# Substitutions in a minibinder against a MarR-family regulator

The target was a MarR-family DNA-binding transcriptional regulator from Pseudomonadota.

Target sequence: MVMSMRRGDEYGMPQATEAGAELTGLILALFRTSNRTLAWGDRLVAPLGLTSARWQVLGAIALAEHPQPVAWLARDLGANRQNVQRIVNDLLAEGLVTLEPNPHHRRARLVVLTDKGRAAYETALARYTPRVNALAEALSLPQIETARQVLATLRELIEAEDDTGEGTGDGTGNSTGDGGNREGGG

Starting binder sequence: SEKEARAAIKRRFKVLSGRYAKQQAAGAKARAAGNVNEEAEEIFEDLDKNFAWYRKAMAEGKSPSDVNDILESIQLLLDELKEIYGQ

The predicted pose of the binder on its target:
Amino acid sequence: MVMSMRRGDEYGMPQATEAGAELTGLILALFRTSNRTLAWGDRLVAPLGLTSARWQVLGAIALAEHPQPVAWLARDLGANRQNVQRIVNDLLAEGLVTLEPNPHHRRARLVVLTDKGRAAYETALARYTPRVNALAEALSLPQIETARQVLATLRELIEAEDDTGEGTGDGTGNSTGDGGNREGGG
Amino acid sequence: SEKEARAAIKRRFKVLSGRYAKQQAAGAKARAAGNVNEEAEEIFEDLDKNFAWYRKAMAEGKSPSDVNDILESIQLLLDELKEIYGQ
Repeated sequence: MVMSMRRGDEYGMPQATEAGAELTGLILALFRTSNRTLAWGDRLVAPLGLTSARWQVLGAIALAEHPQPVAWLARDLGANRQNVQRIVNDLLAEGLVTLEPNPHHRRARLVVLTDKGRAAYETALARYTPRVNALAEALSLPQIETARQVLATLRELIEAEDDTGEGTGDGTGNSTGDGGNREGGG
Repeated sequence: SEKEARAAIKRRFKVLSGRYAKQQAAGAKARAAGNVNEEAEEIFEDLDKNFAWYRKAMAEGKSPSDVNDILESIQLLLDELKEIYGQ
């Protein structure tokens, strides 16, 4: 059967508003852009023996004000904890990070960047910066700023929907428990 | 500003304290029913230590950055309890 469910209004199905349809298009474009950006990053850092994923984890470690455990890094990246753990294990094996005791949490070790890991991150950043600057020349700053605002708002709305008493905690600490106070540090 | 950062810290701590009270109630109920979870008990111990560290850091006038690290640890530990108890 090649027939699809394409006529919702004919069968009494809810129909998307114009804004809902455009937002759907934006979400699909976001997925495609993310895939392309990751592939672009992979090629950019391949000479360093890195991938986009490993570079992003190194960045989260490097940019954290203090060393943090894997669960925090996964939340910061918006990534699956199991995947981040696997990447950290790879980084550990390559001498790019170490694991240190966590005085705040006996079961979750702190991921600490080594000198080798910091050098790898900084070298990747040095390759990245001229390339992103060149890409940015083809765009306008107001377009970039607006897109960032839209993505931030969408994330907040989705997170708020997840917190509406369905009991579907995300396990990352993105939820706020009162008055809509949102914390970005987790 | 530092004044705004300290106010935000106090608001966040109040929220986290409420979450902890909820998890303590869940833990007490489980213990009364004979369903003690050893991982949760260790998490409660770590939470108690972190709450004490928060109070000490605030009393000593530690920087907002240092206090925020404690709050992040409290949040992660509470998220683990939520995973265990579904609260």

All structures and effects described here were predicted, and none rests on a binding measurement.

## Round 1: E72L and D79R

Introducing E72L and D79R into the binder decreased its predicted affinity, and the starting design was retained. On binder helix 3, E72 had hydrogen-bonded to and packed against target W72, whereas D79 had no steady contact. The variant could not be placed reliably on the target. Leucine's inability to form that hydrogen bond, or the shift toward positive charge near a basic site, may have been responsible.

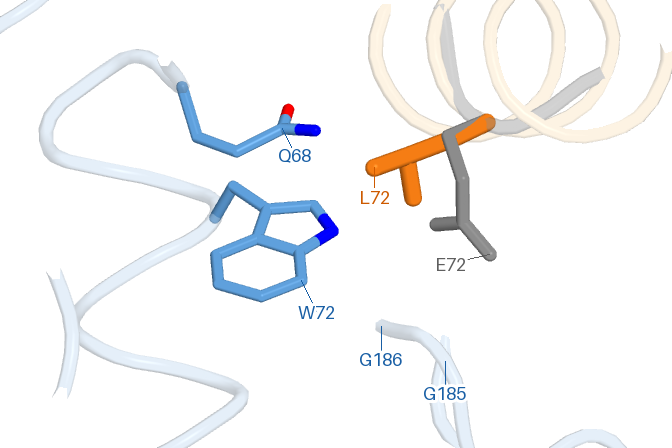
E72L near target Q68 and W72, with the old side chain in gray, the new one in orange and target residues in blue. Dashes in these pictures mark polar contacts in a single prediction; only those that persist from model to model count as bonds in the text.

## Round 2: W53A and S73F

In models of the complex, the W53A/S73F variant bound about as favorably as the best design so far, and it was not kept. Alanine gave up the packing of W53, on binder helix 2, against target P103 and H104. On helix 3, S73 had touched only target H104, while phenylalanine also reached P69 and W72 in a shifted pose. One aromatic ring may have compensated for the other.

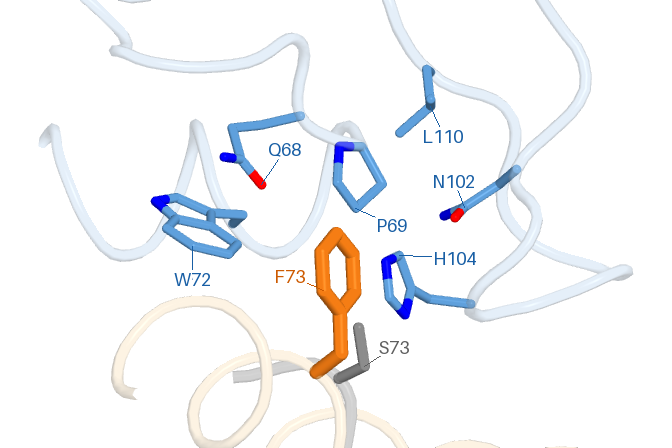
S73F among target P69, W72, N102 and H104.

## Round 3: I43D

In the I43D variant, the predicted interaction with the target was greatly strengthened, and the substitution was carried forward. Isoleucine at this helix 2 position had made no steady contact, whereas aspartate formed a salt bridge with target R107. Binder E39 also gained a backbone hydrogen bond to R107, while binder L76 lost its packing against target W72. An added carboxylate plausibly suited this arginine-bearing target loop better than a branched hydrocarbon did.

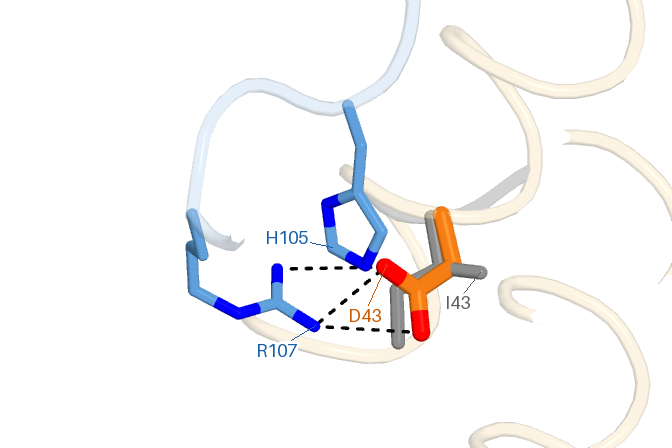
I43D beside target H105 and R107.

## Round 4: E80N and K82H

The E80N/K82H pair was flagged for a large predicted loss of affinity and was dropped. On binder helix 3, E80 had packed against and hydrogen-bonded to target H105 and formed a salt bridge with R107; K82 had only grazed target T168. No dependable pose emerged for the variant. Neutral asparagine is shorter than glutamate and cannot form the salt bridge, making E80N the likelier cause, although it was not tested alone.

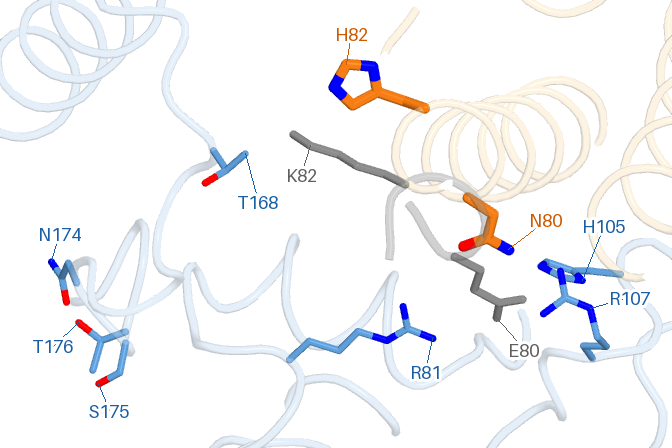
E80N and K82H with target H105, R107 and T168.

## Round 5: E80T and G86S

Adding E80T and G86S to the binder was expected to make binding far weaker, so neither was retained. Binder G86 lay in a loop without steady target contact, and the variant's placement was uncertain. Two different pairs that removed E80 had now fared badly, suggesting that its reach and charge mattered at target H105 and R107.

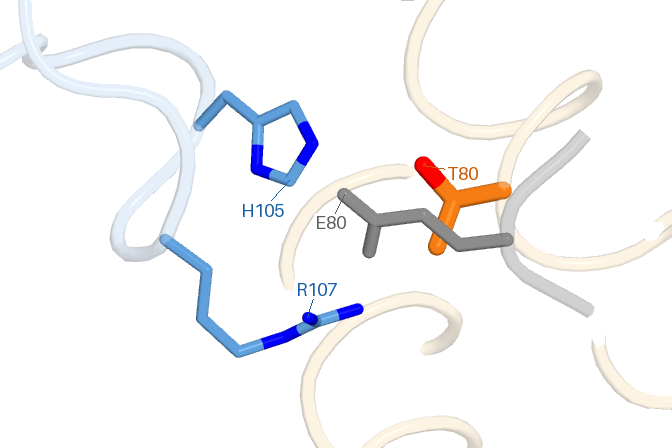
E80T near target H105 and R107.

## Round 6: E42V and D66P

Introducing E42V and D66P sharply decreased the computed affinity, and both were discarded. Binder E42 had rested against target R106 and formed a salt bridge with R107, while binder D66 had only brushed target H66. The variant had no well-defined binding position. Valine removed a charge from helix 2 and proline could have distorted helix 3, so either might account for the loss.

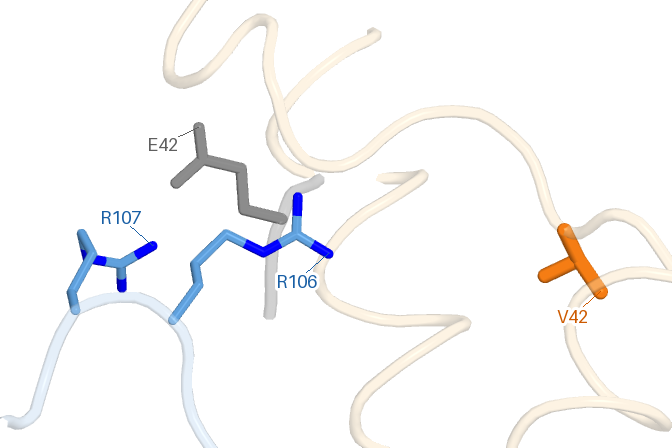
E42V beside target R106 and R107.

## Round 7: L16Y and K82I

In the modelled complex, the L16Y/K82I variant bound about as favorably as the best design so far, which stayed in place. Neither leucine nor tyrosine at position 16, on binder helix 1, engaged the target steadily, and isoleucine lost the faint contact of K82 with target T168. Although the pose moved, both positions appeared peripheral.

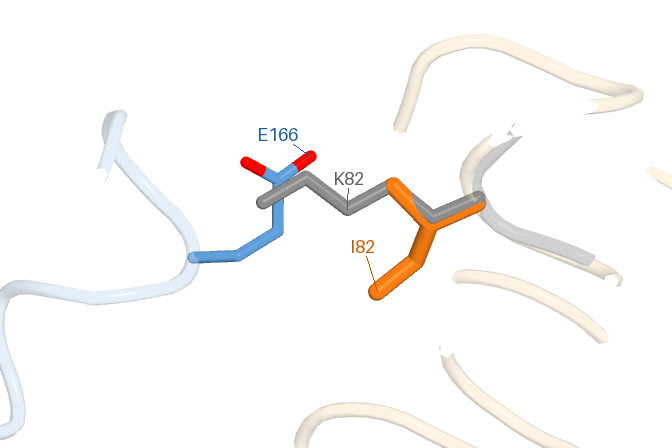
K82I shown with target E166.

## Round 8: D69Y and S73F

In the D69Y/S73F variant, the predicted interaction was strengthened, and both helix 3 substitutions were carried forward with I43D. Binder D69 had hydrogen-bonded to target H66 and Q68 and packed against H66. Tyrosine lay against target H66 and W72 and hydrogen-bonded to the backbone of P67. Binder F73 kept serine's contact with target H104 and added P69, W72 and N102.

As the pose shifted, binder S65 and D66 gained hydrogen bonds to target H66. Binder R12 left the like-charged target R75, while binder Q75 lost its hydrogen bond to that arginine and L76 its packing against target A71. The two rings probably suited this surface of proline, histidine and tryptophan, but their shares of the gain were not separated.

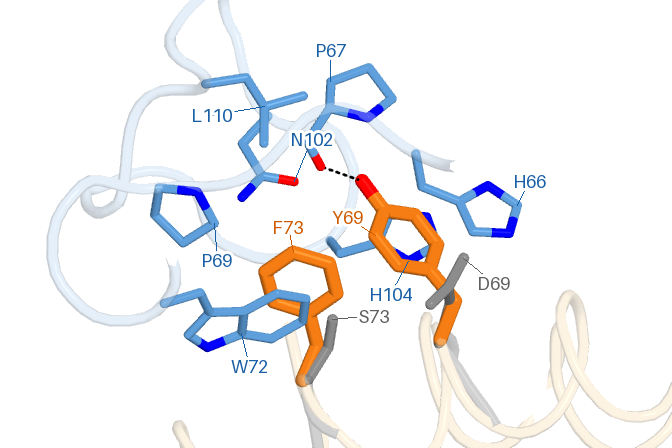
D69Y and S73F among target H66, P67, P69, W72 and H104.

## Round 9: D43M and F73S

Adding D43M and F73S was predicted to make little difference to binding, so the binder kept D43 and F73. Methionine lost the salt bridge to target R107 and scarcely touched it, and serine contacted only target H104. Binder E80 also lost its bridge to R107, but E39 gained one, and binder Y69 and L76 picked up packing against target H104 and A71, respectively. Neighboring residues may thus have compensated, and neither D43 nor F73 appeared indispensable in this background.

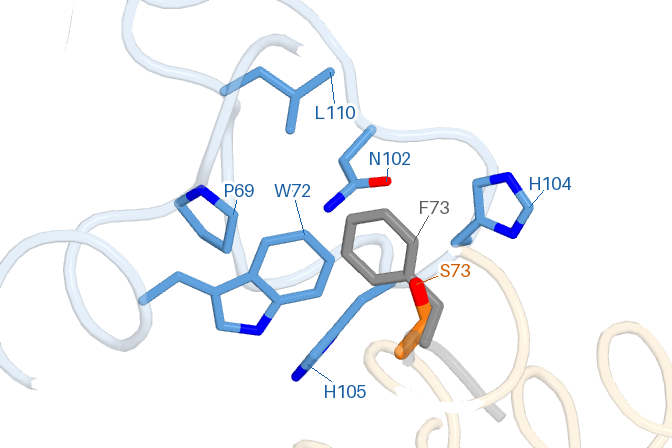
F73S near target P69, W72, N102 and H104.

## Round 10: D46L and K49E

The D46L/K49E pair was flagged for a steep fall in computed affinity and was set aside. On binder helix 2, D46 had held target R106 through both a salt bridge and a hydrogen bond to its backbone; leucine merely packed against target H105 and R106. K49E turned a like-charge approach to R106 into a salt bridge, and binder E42 gained another, while E39 lost its backbone hydrogen bond to target R107. The new charge pairs apparently could not replace the specific polar contacts of D46, though neither substitution was examined alone.

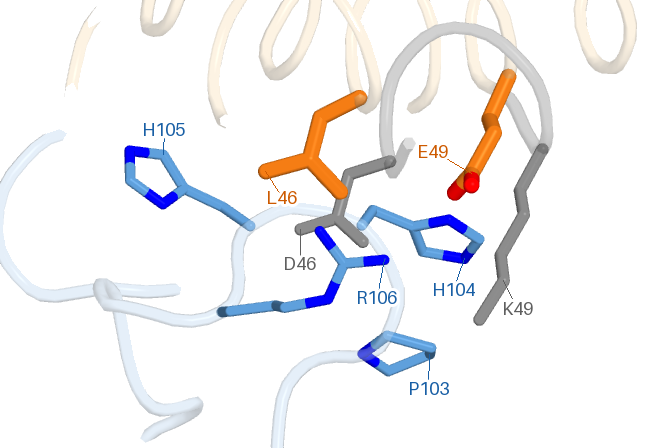
D46L and K49E beside target H104, H105 and R106.

## Round 11: D79Y

Introducing D79Y greatly decreased the binder's predicted affinity, and aspartate was retained. D79, on helix 3, had no steady target partner, and the variant could not be positioned with confidence, so the contacts did not explain the result. Together with round 1, it hinted that negative charge or small size was useful here.

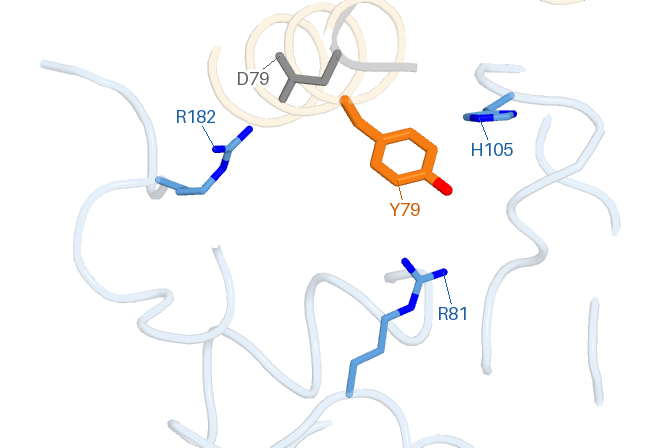
D79Y with target R81, H105 and R182.

## Round 12: E42D and F73L

When modelled with the target, the E42D/F73L variant bound far less favorably than the best design so far and was rejected. Binder E42 had packed against target R106 and paired with R107, while binder F73 had covered target P69, W72, N102 and H104. No reliable pose was obtained. Since serine had been tolerated at position 73 in round 9, shortening E42 seemed the more probable cause.

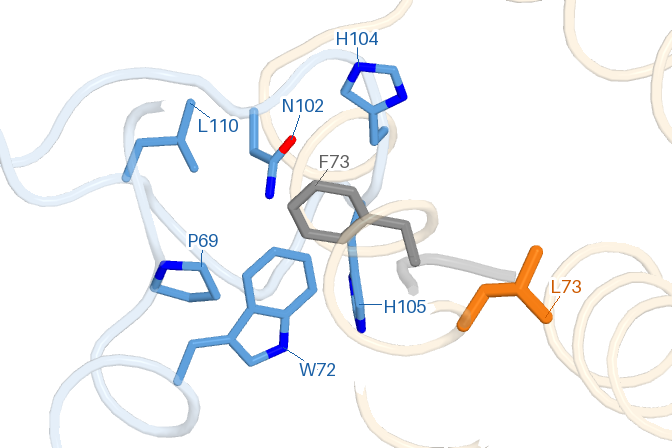
F73L among target P69, W72, N102 and H104.

## Round 13: S65Y and Y69I

In the S65Y/Y69I variant, the computed interaction was severely weakened, and neither substitution was kept. Binder S65 had hydrogen-bonded to target E65 and H66, and binder Y69 had engaged target H66, W72 and the P67 backbone. The new arrangement was unresolved. Tyrosine may have been too bulky at position 65, and isoleucine offered neither a ring nor a hydroxyl at position 69.

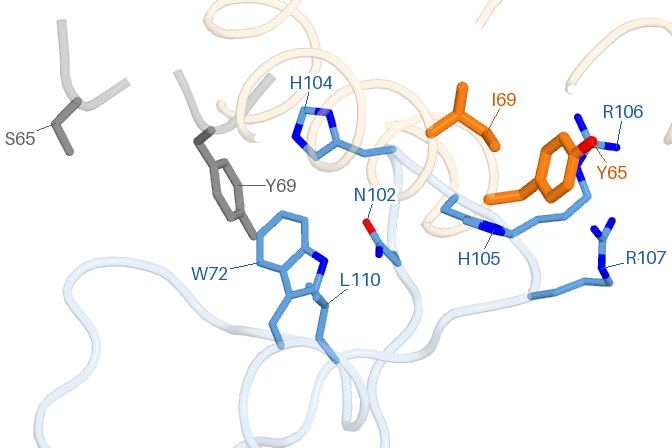
Y69I and S65Y with target W72, N102, H104 and L110.

## Round 14: E42D

E42D alone was flagged for a large predicted affinity loss, and glutamate was retained. Its contacts with target R106 and R107 gave way to a complex with no trustworthy pose. Aspartate keeps the charge but is one methylene shorter and less favorable in a helix, so reach or helix stability probably mattered. This substitution could by itself account for round 12.

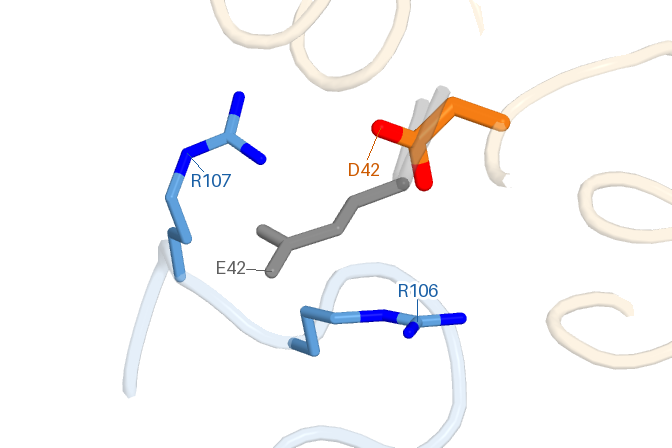
E42D beside target R106 and R107.

## Round 15: R12Y and Y69F

Adding R12Y and Y69F was expected to make binding much weaker, and the pair was not adopted. R12, on binder helix 1, no longer had a steady target contact, and the variant's position was poorly defined. Phenylalanine kept the ring that had met target H66 and W72 but lacked a hydroxyl to bond with the P67 backbone. Loss of that bond would also fit round 13, although an effect of R12Y could not be excluded.

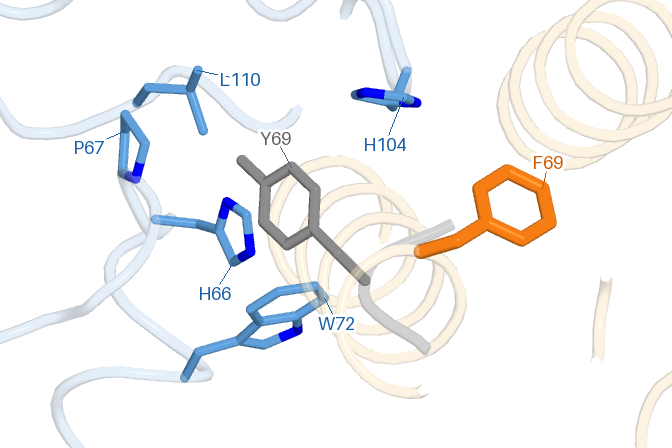
Y69F near target H66, P67 and W72.

## Round 16: E72G and L77Y

Introducing E72G and L77Y into helix 3 increased the binder's predicted affinity, and both were carried forward. Binder E72 had packed against target W72 and formed a salt bridge with R75, whereas glycine only skimmed W72. Tyrosine preserved the packing of L77 against target H105 and added a hydrogen bond to the R106 backbone.

The pose shifted and the binder's acids changed partners. E42 and D43 gained salt bridges to target R106 as E45 lost its own, E42 released target R107, and E39 exchanged its backbone hydrogen bond to R107 for a salt bridge. Tyrosine may have anchored the target loop while glycine made room for the movement, but neither was tested separately.

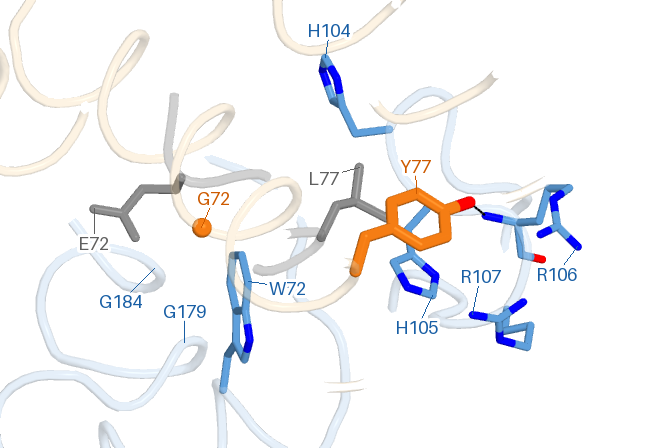
L77Y and E72G with target W72, H105 and R106.

## Final design and interface preferences

The best design overall carried I43D, D69Y, E72G, S73F and L77Y and was predicted to bind far more favorably than the starting design, with a confidently modelled interface.

Final binder sequence: SEKEARAAIKRRFKVLSGRYAKQQAAGAKARAAGNVNEEAEEDFEDLDKNFAWYRKAMAEGKSPSDVNYILGFIQLYLDELKEIYGQ

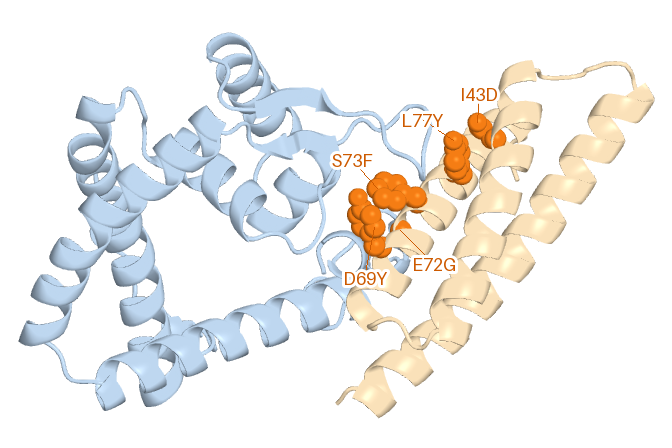
The final complex, with the target in pale blue, the binder in pale orange and side chains that differ from the start as orange spheres.

The predictions favored acidic binder residues around target R106 and R107: E39, E42, D43 and D46 on helix 2, and E80 on helix 3. Glutamate was specifically preferred at position 42, whereas position 43 seemed more permissive. Binder N50 supplied hydrogen bonds to target H104, and W53 an aromatic face for target P103 and H104.

On helix 3, the favored design used small polar residues at 65 and 66 to meet target E65 and H66. Tyrosines at 69 and 77 combined packing with hydrogen bonds to the target backbone, and hydrophobic F73 and L76 completed the surface. The predictions argued against shortening E42 or placing tyrosine at 79. Less directly, through paired substitutions, they also disfavored neutralizing E42, D46 or E80, removing the Y69 hydroxyl, adding bulk at 65 and placing proline at 66.